# Designing a minibinder for a universal stress protein

Our target is a universal stress protein from *Desulfobulbus alkaliphilus*.

Target sequence: MVKKILVAFDGSEQSMYSFAYALDLAGNCSSAVQEINVVAVVQLPELVLDGDMDEIIANTTRQYHDIFKELHDQAAARQVQITTEVLVGNPADQVIRYAVDHDIDMIFAGQTGKSEVQSWLMGSVSRRIVIYAPCSVAIIKQKPK

Starting binder: MPPRPDLPWIRVAAKDGEVTVEEDENVDEVLDDDERRIVARMIKLAAENRSNILLLFLPRPPQ

Backbone model:
């Protein structure tokens, strides 16, 4: 059976690495991977000023769309089609909701810890995904070179 | 909703060109063939990229 994968993406090096893993699986295990979805979430700032809020959301959304162009190029080079989407809200909640709505089989996320001793202690977003996801989860930590 | 601390897991650690794989005692009973292929590929990727991977498996709900 082919699996639906969701990559939780924030533009960090760790999330780029998580995408690279998912892409490799789709290219090399095509009987096991049906599709790749990439979701980036624009987190609402704690300080809410109406005009500033709209501009922050628009600028961040534009930045993600620019990065997504590179992800689509990487996928096309491997003849893999991907879906990318920008959502607004709480990052973990939006990722989990997307996984429910799209029947995702596995979520890929990067670990955002600061040291290897703390690397098995996940950041708040990854931890909430692990605890509340409606599906399997892969957490990937790239060691610094 | 309470956390689910007991999901079947696999941990892959890549260190100095070597890969160690640890797994929950019953994880093999919950993997389907596609998940097994994914795990095998992820272990290879971890070795190639010197990364650590934690896989947590949720049994699929019945149809």

Every structure and every effect on binding that we discuss is a computed prediction, not a measurement.

## 1. L56S

We begin with L56S, which performs about as well in silico as our baseline, the starting binder. L56, in the binder's third strand, packs against target V130 and forms a backbone hydrogen bond with target V137. Serine gives up the packing but keeps the bond, suggesting that strand pairing matters more here than the side chain. We keep leucine.

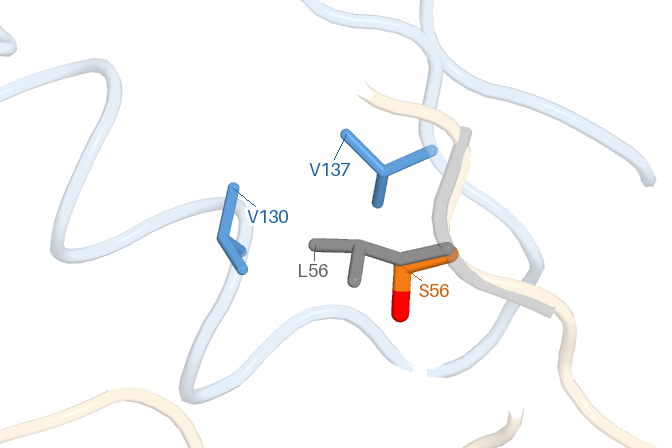
L56S beside target V130 and V137, with the old side chain in gray, the new one in orange and target residues in blue. Dashes in these pictures mark polar contacts in a single prediction; the description keeps to bonds found in a majority of the models.

## 2. N49R

N49R underperforms the baseline in silico. This loop residue trades a backbone hydrogen bond with target Q142 for a salt bridge with target D24. Meanwhile, binder R41 loses its own bridge to that aspartate, so the new charge may simply displace an existing partner.

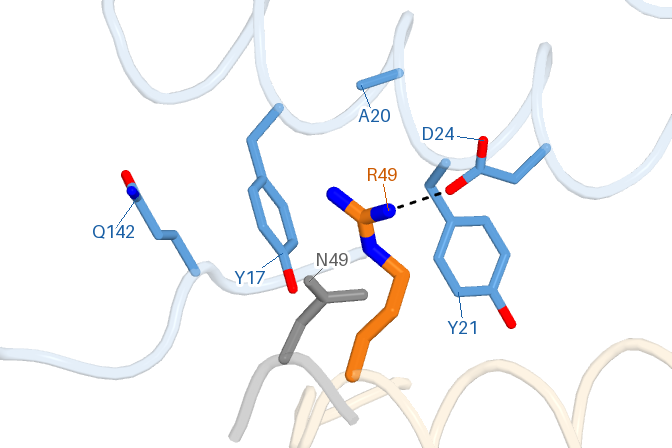
N49R with target Y17, A20, Y21, D24 and Q142.

## 3. E35Q and L54M

Together, E35Q and L54M underperform in silico. E35, in the binder's second helix, only grazes target K3 and S136, and glutamine makes no lasting contact. In the strand, M54 keeps the backbone bond to target I139 and adds packing on target W120. Removing a negative charge near a lysine might cost something, but we cannot separate the substitutions.

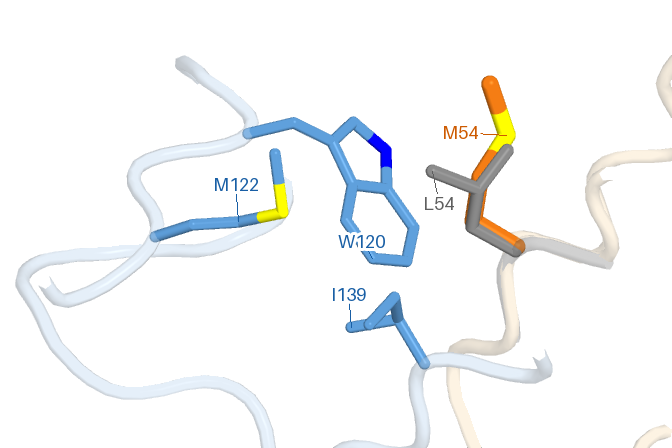
L54M with target W120, M122 and I139.

## 4. M42W and N49W

The mutant with M42W and N49W underperforms by a wide margin in silico. From the helix, M42 packs against target Y21, L25, F108 and I140; tryptophan keeps the first three and exchanges I140 for A138. W49 lies against target A20, Y21 and D24, losing the bond to Q142. Two large rings around one tyrosine may crowd the interface.

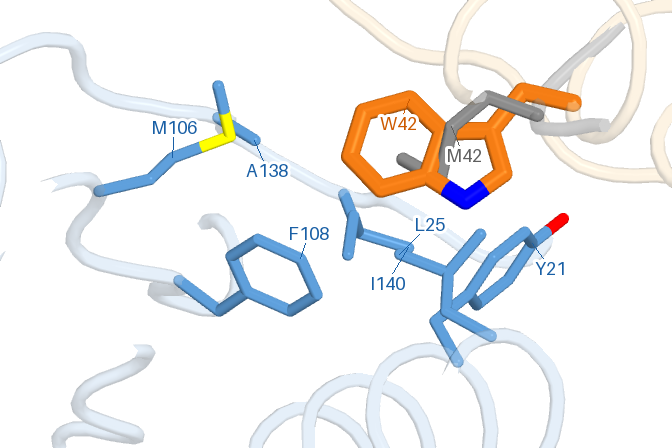
M42W with target Y21, L25, M106, F108, A138 and I140.

## 5. D32P and A46E

With D32P and A46E, the binder badly underperforms in silico, and no reliable pose emerges. Proline cannot make the salt bridge from loop residue D32 to target K3, while glutamate puts a charge where the helix's A46 just brushes target Y21. Either could be responsible.

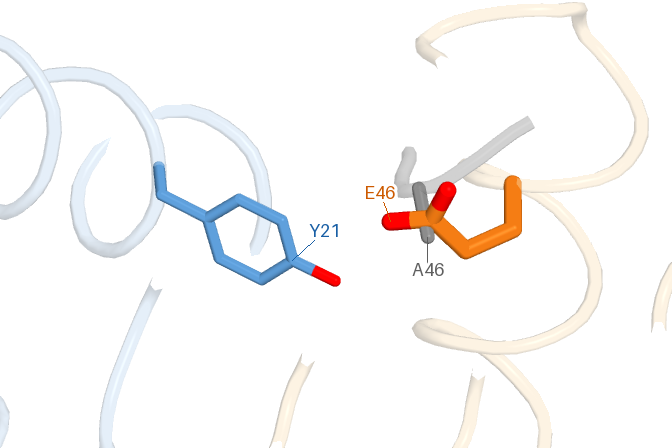
A46E beside target Y21.

## 6. A46M and L56M

Next come A46M and L56M, a pair that underperforms in silico. M46 now packs on target Y21. M56, however, leaves target V130 for M106 and loses its backbone bond to V137. Serine kept that bond without penalty, so disturbed pairing is a plausible cause, as is extra bulk at 46.

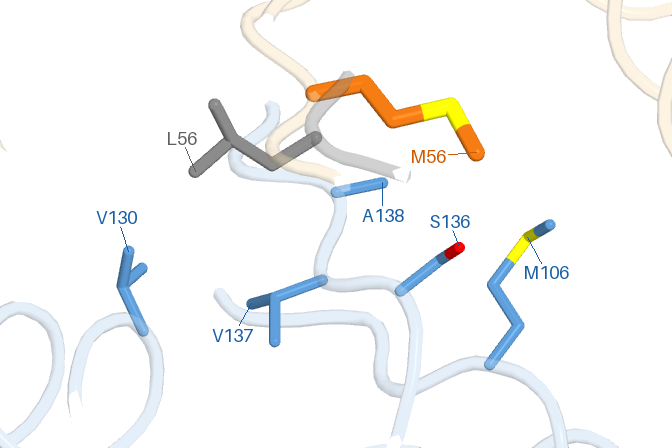
L56M with target M106, V130, S136, V137 and A138.

## 7. R4Y

In silico, R4Y underperforms. R4, in the binder's opening loop, hydrogen-bonds to the backbone of target A133, whereas tyrosine only skims target S119 and W120. Yet L56S lost the same bond at no cost, so the contacts leave this result unexplained.

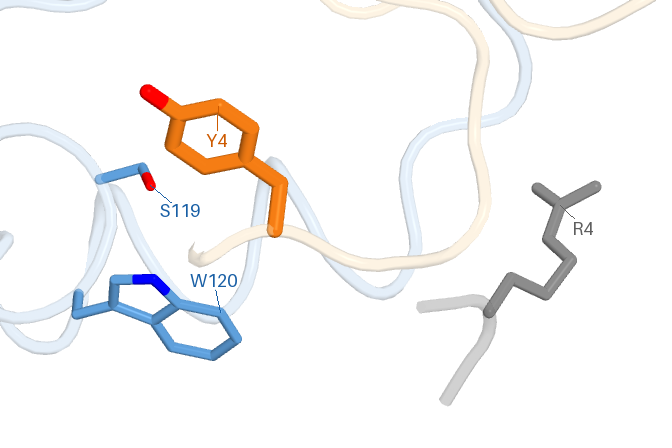
R4Y near target S119 and W120, with the old binder laid onto the new pose.

## 8. A46K

A46K alone is enough to make the binder underperform severely in silico. A slight touch on target Y21 gives way to a complex with no dependable pose. Glutamate and methionine here also appeared in losing mutants, so we infer that this position has little room for a long side chain.

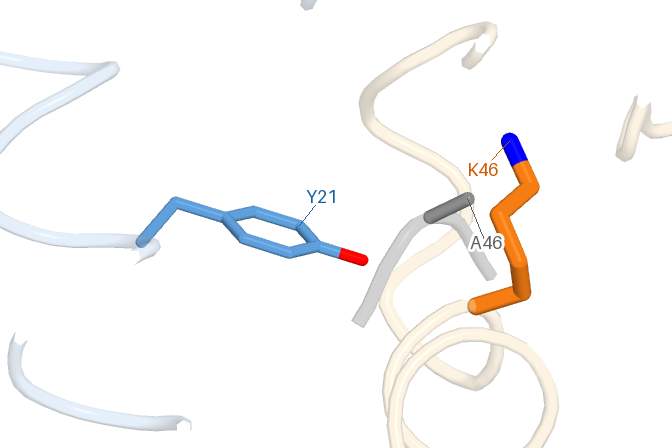
A46K beside target Y21.

## 9. L45R and F57L

Combining L45R with F57L gives a mutant that greatly underperforms in silico. In the baseline, the helix's L45 packs on target Y21 and D24, and the strand's F57 on target M106. Adding charge at one hydrophobic contact while shrinking another could undermine both, but without a trustworthy pose we cannot tell.

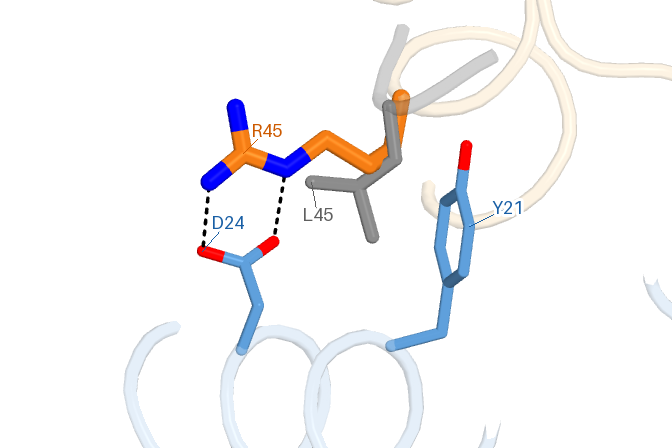
L45R with target Y21 and D24.

## 10. R37T and L58V

The baseline outperforms R37T with L58V in silico. On the helix, R37 lightly touches target C29, S31 and A32; threonine reaches only C29. Just past the strand, V58 keeps the backbone bond to target S136, but its packing moves from P134 and C135 to C135 and S136. Binder F57 also loses target M106, so this end may sit less snugly.

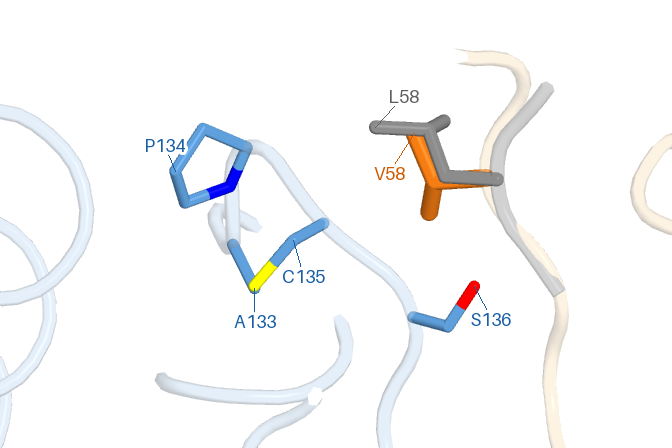
L58V with target A133, P134, C135 and S136.

## 11. E35W and L45M

E35W with L45M also underperforms in silico. W35 turns a glancing contact into packing on target K3, D105 and M106, and M45 adds target L25 while losing a backbone hydrogen bond to Y21. Binder S51 loses its bond to that tyrosine too. The extra packing may not repay the lost polar contacts.

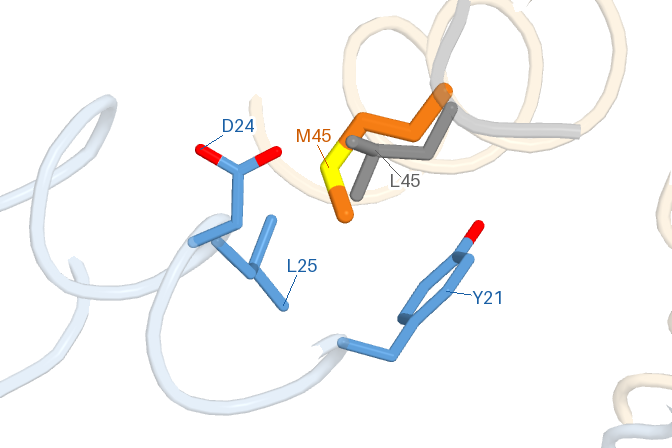
L45M with target Y21, D24 and L25.

## 12. R4F and K15E

When we pair R4F with K15E, the mutant underperforms in silico. F4 loses the bond to target A133 and hardly reaches target R127. E15, in the binder's first strand, makes a salt bridge with target K143, a sensible charge match. But the pose shifts, and the helix loses contacts with target D24, L25 and A32, perhaps outweighing that gain.

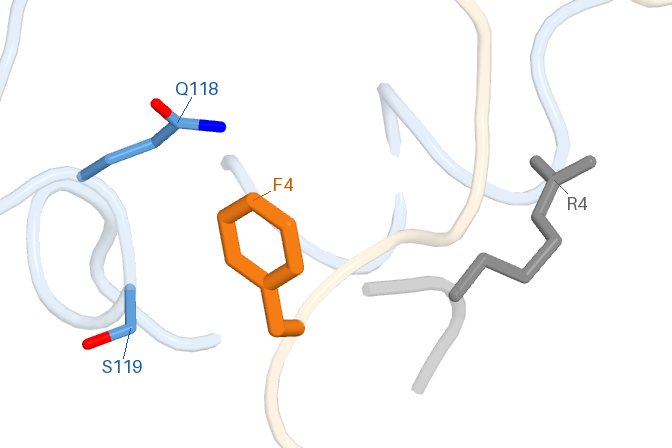
R4F near target Q118 and S119, with the old binder laid onto the new pose.

## 13. S51M

S51M ties with the baseline in silico. At the start of the third strand, serine hydrogen-bonds to target Y21 and packs on Q142; methionine instead packs on target Y17 and Y21. Hydrophobic contact apparently substitutes for polar contact, and our baseline remains the starting binder.

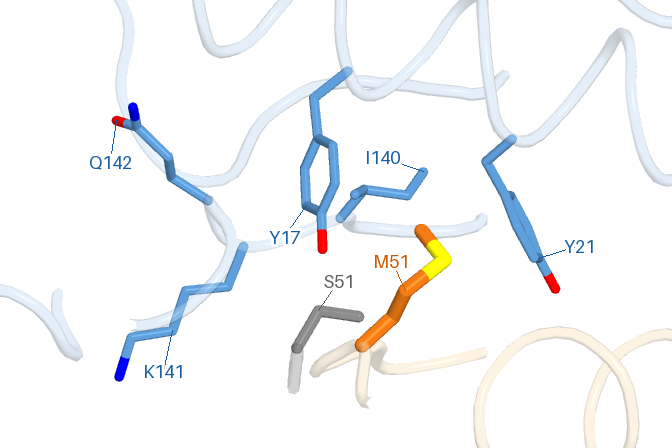
S51M with target Y17, Y21, I140, K141 and Q142.

## 14. N52V

N52V outperforms the baseline in silico. Valine retains the backbone bond to target K141 and adds packing on target V117. Its branched side chain also favors strands, which may steady the pairing. Farther away, binder P2 and P3 gain contact with target W120. We carry N52V forward as our baseline.

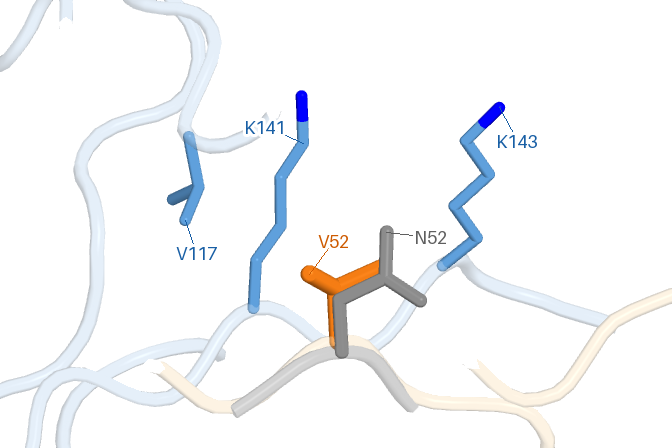
N52V with target V117, K141 and K143.

## 15. L56I

Against this baseline, L56I makes no real difference in silico. Isoleucine preserves both the packing on target V130 and the backbone bond to V137. As with serine, the position seems tolerant while the pairing survives, and leucine stays.

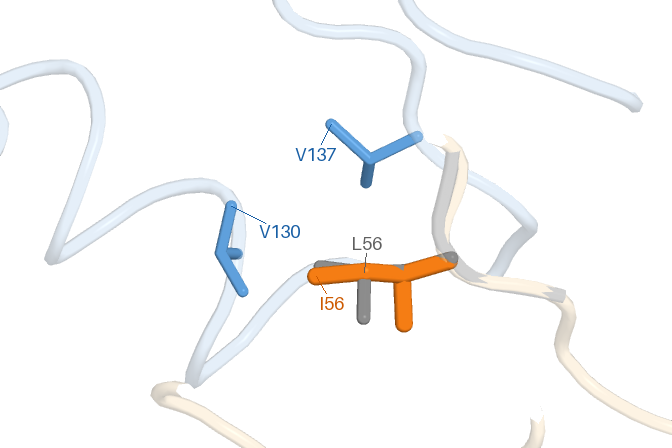
L56I with target V130 and V137.

## 16. M42L and L58F

Adding M42L and L58F yields a mutant that outperforms the baseline in silico. L42 keeps target Y21, L25 and F108 but releases I140. F58 packs on target S136, giving up leucine's backbone bond there and its contact with C135.

The pose also shifts, and the strand pairing slides by one residue: binder positions 53, 55 and 57 now bond to target K141, I139 and V137, taking over from 52, 54 and 56. This rearrangement may explain the gain, though we cannot credit either substitution alone. Both join the baseline.

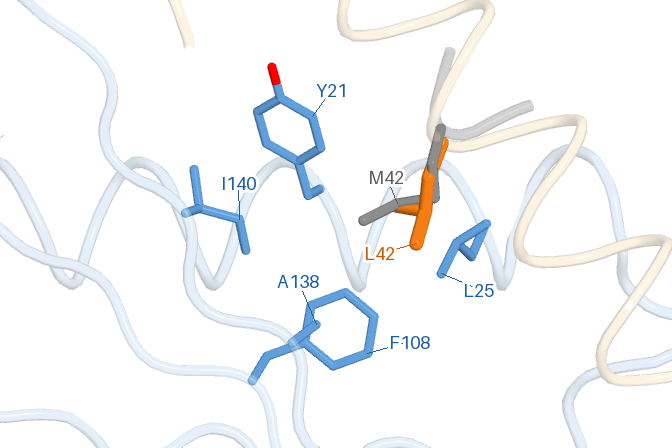
M42L with target Y21, L25, F108, A138 and I140.

## 17. L55N

L55N underperforms that baseline in silico. Asparagine keeps the backbone bond to target I139 but loses leucine's packing on target W120 and K141. Binder W9 and F57 lose W120 as well, suggesting that L55 holds together a hydrophobic cluster that a small polar residue cannot support.

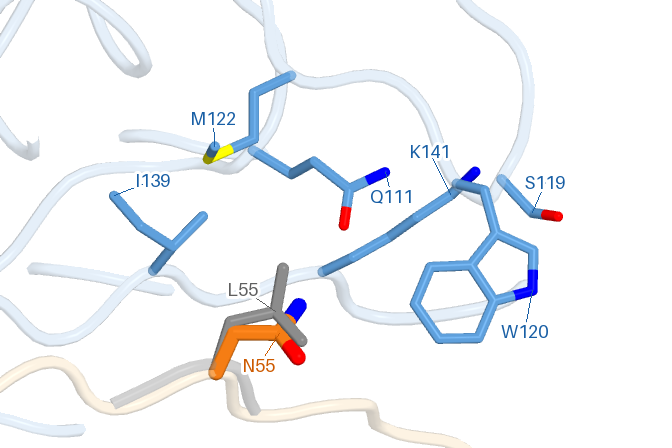
L55N with target Q111, S119, W120, M122, I139 and K141.

## What the target wants

Our best design carries M42L, N52V and L58F. It far outperforms the starting binder in silico, with a confidently predicted interface.

Final binder: MPPRPDLPWIRVAAKDGEVTVEEDENVDEVLDDDERRIVARLIKLAAENRSVILLLFFPRPPQ

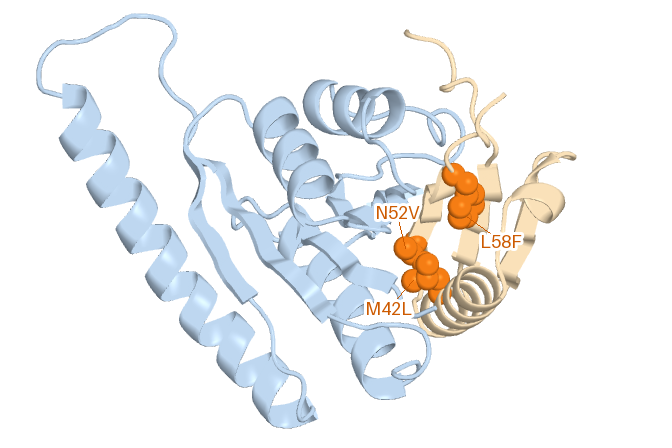
The final complex, with the target in pale blue, the binder in pale orange and the changed side chains as orange spheres.

The predictions favor a binder strand that pairs with target V137 through K143 and offers hydrophobic side chains on both faces. Binder L54 and L56 cover target Y21, I140 and A138, while L55 and F57 gather around target W120, joined by binder W9. Valine is favored over asparagine at 52, and phenylalanine at 58 is favored in combination with L42.

On the helix, the predictions favor aliphatic residues at 38, 42 and 45, against the patch formed by target Y21, L25, M106 and F108, with a small alanine at 46. At the rim, binder D32 and R41 supply opposite charges to target K3 and D24.

They argue against lysine at 46, arginine at 49, tyrosine at 4 and asparagine at 55, and against paired tryptophans at 42 and 49. Above all, they favor an intact strand pairing and close, uncrowded packing over simply adding contacts.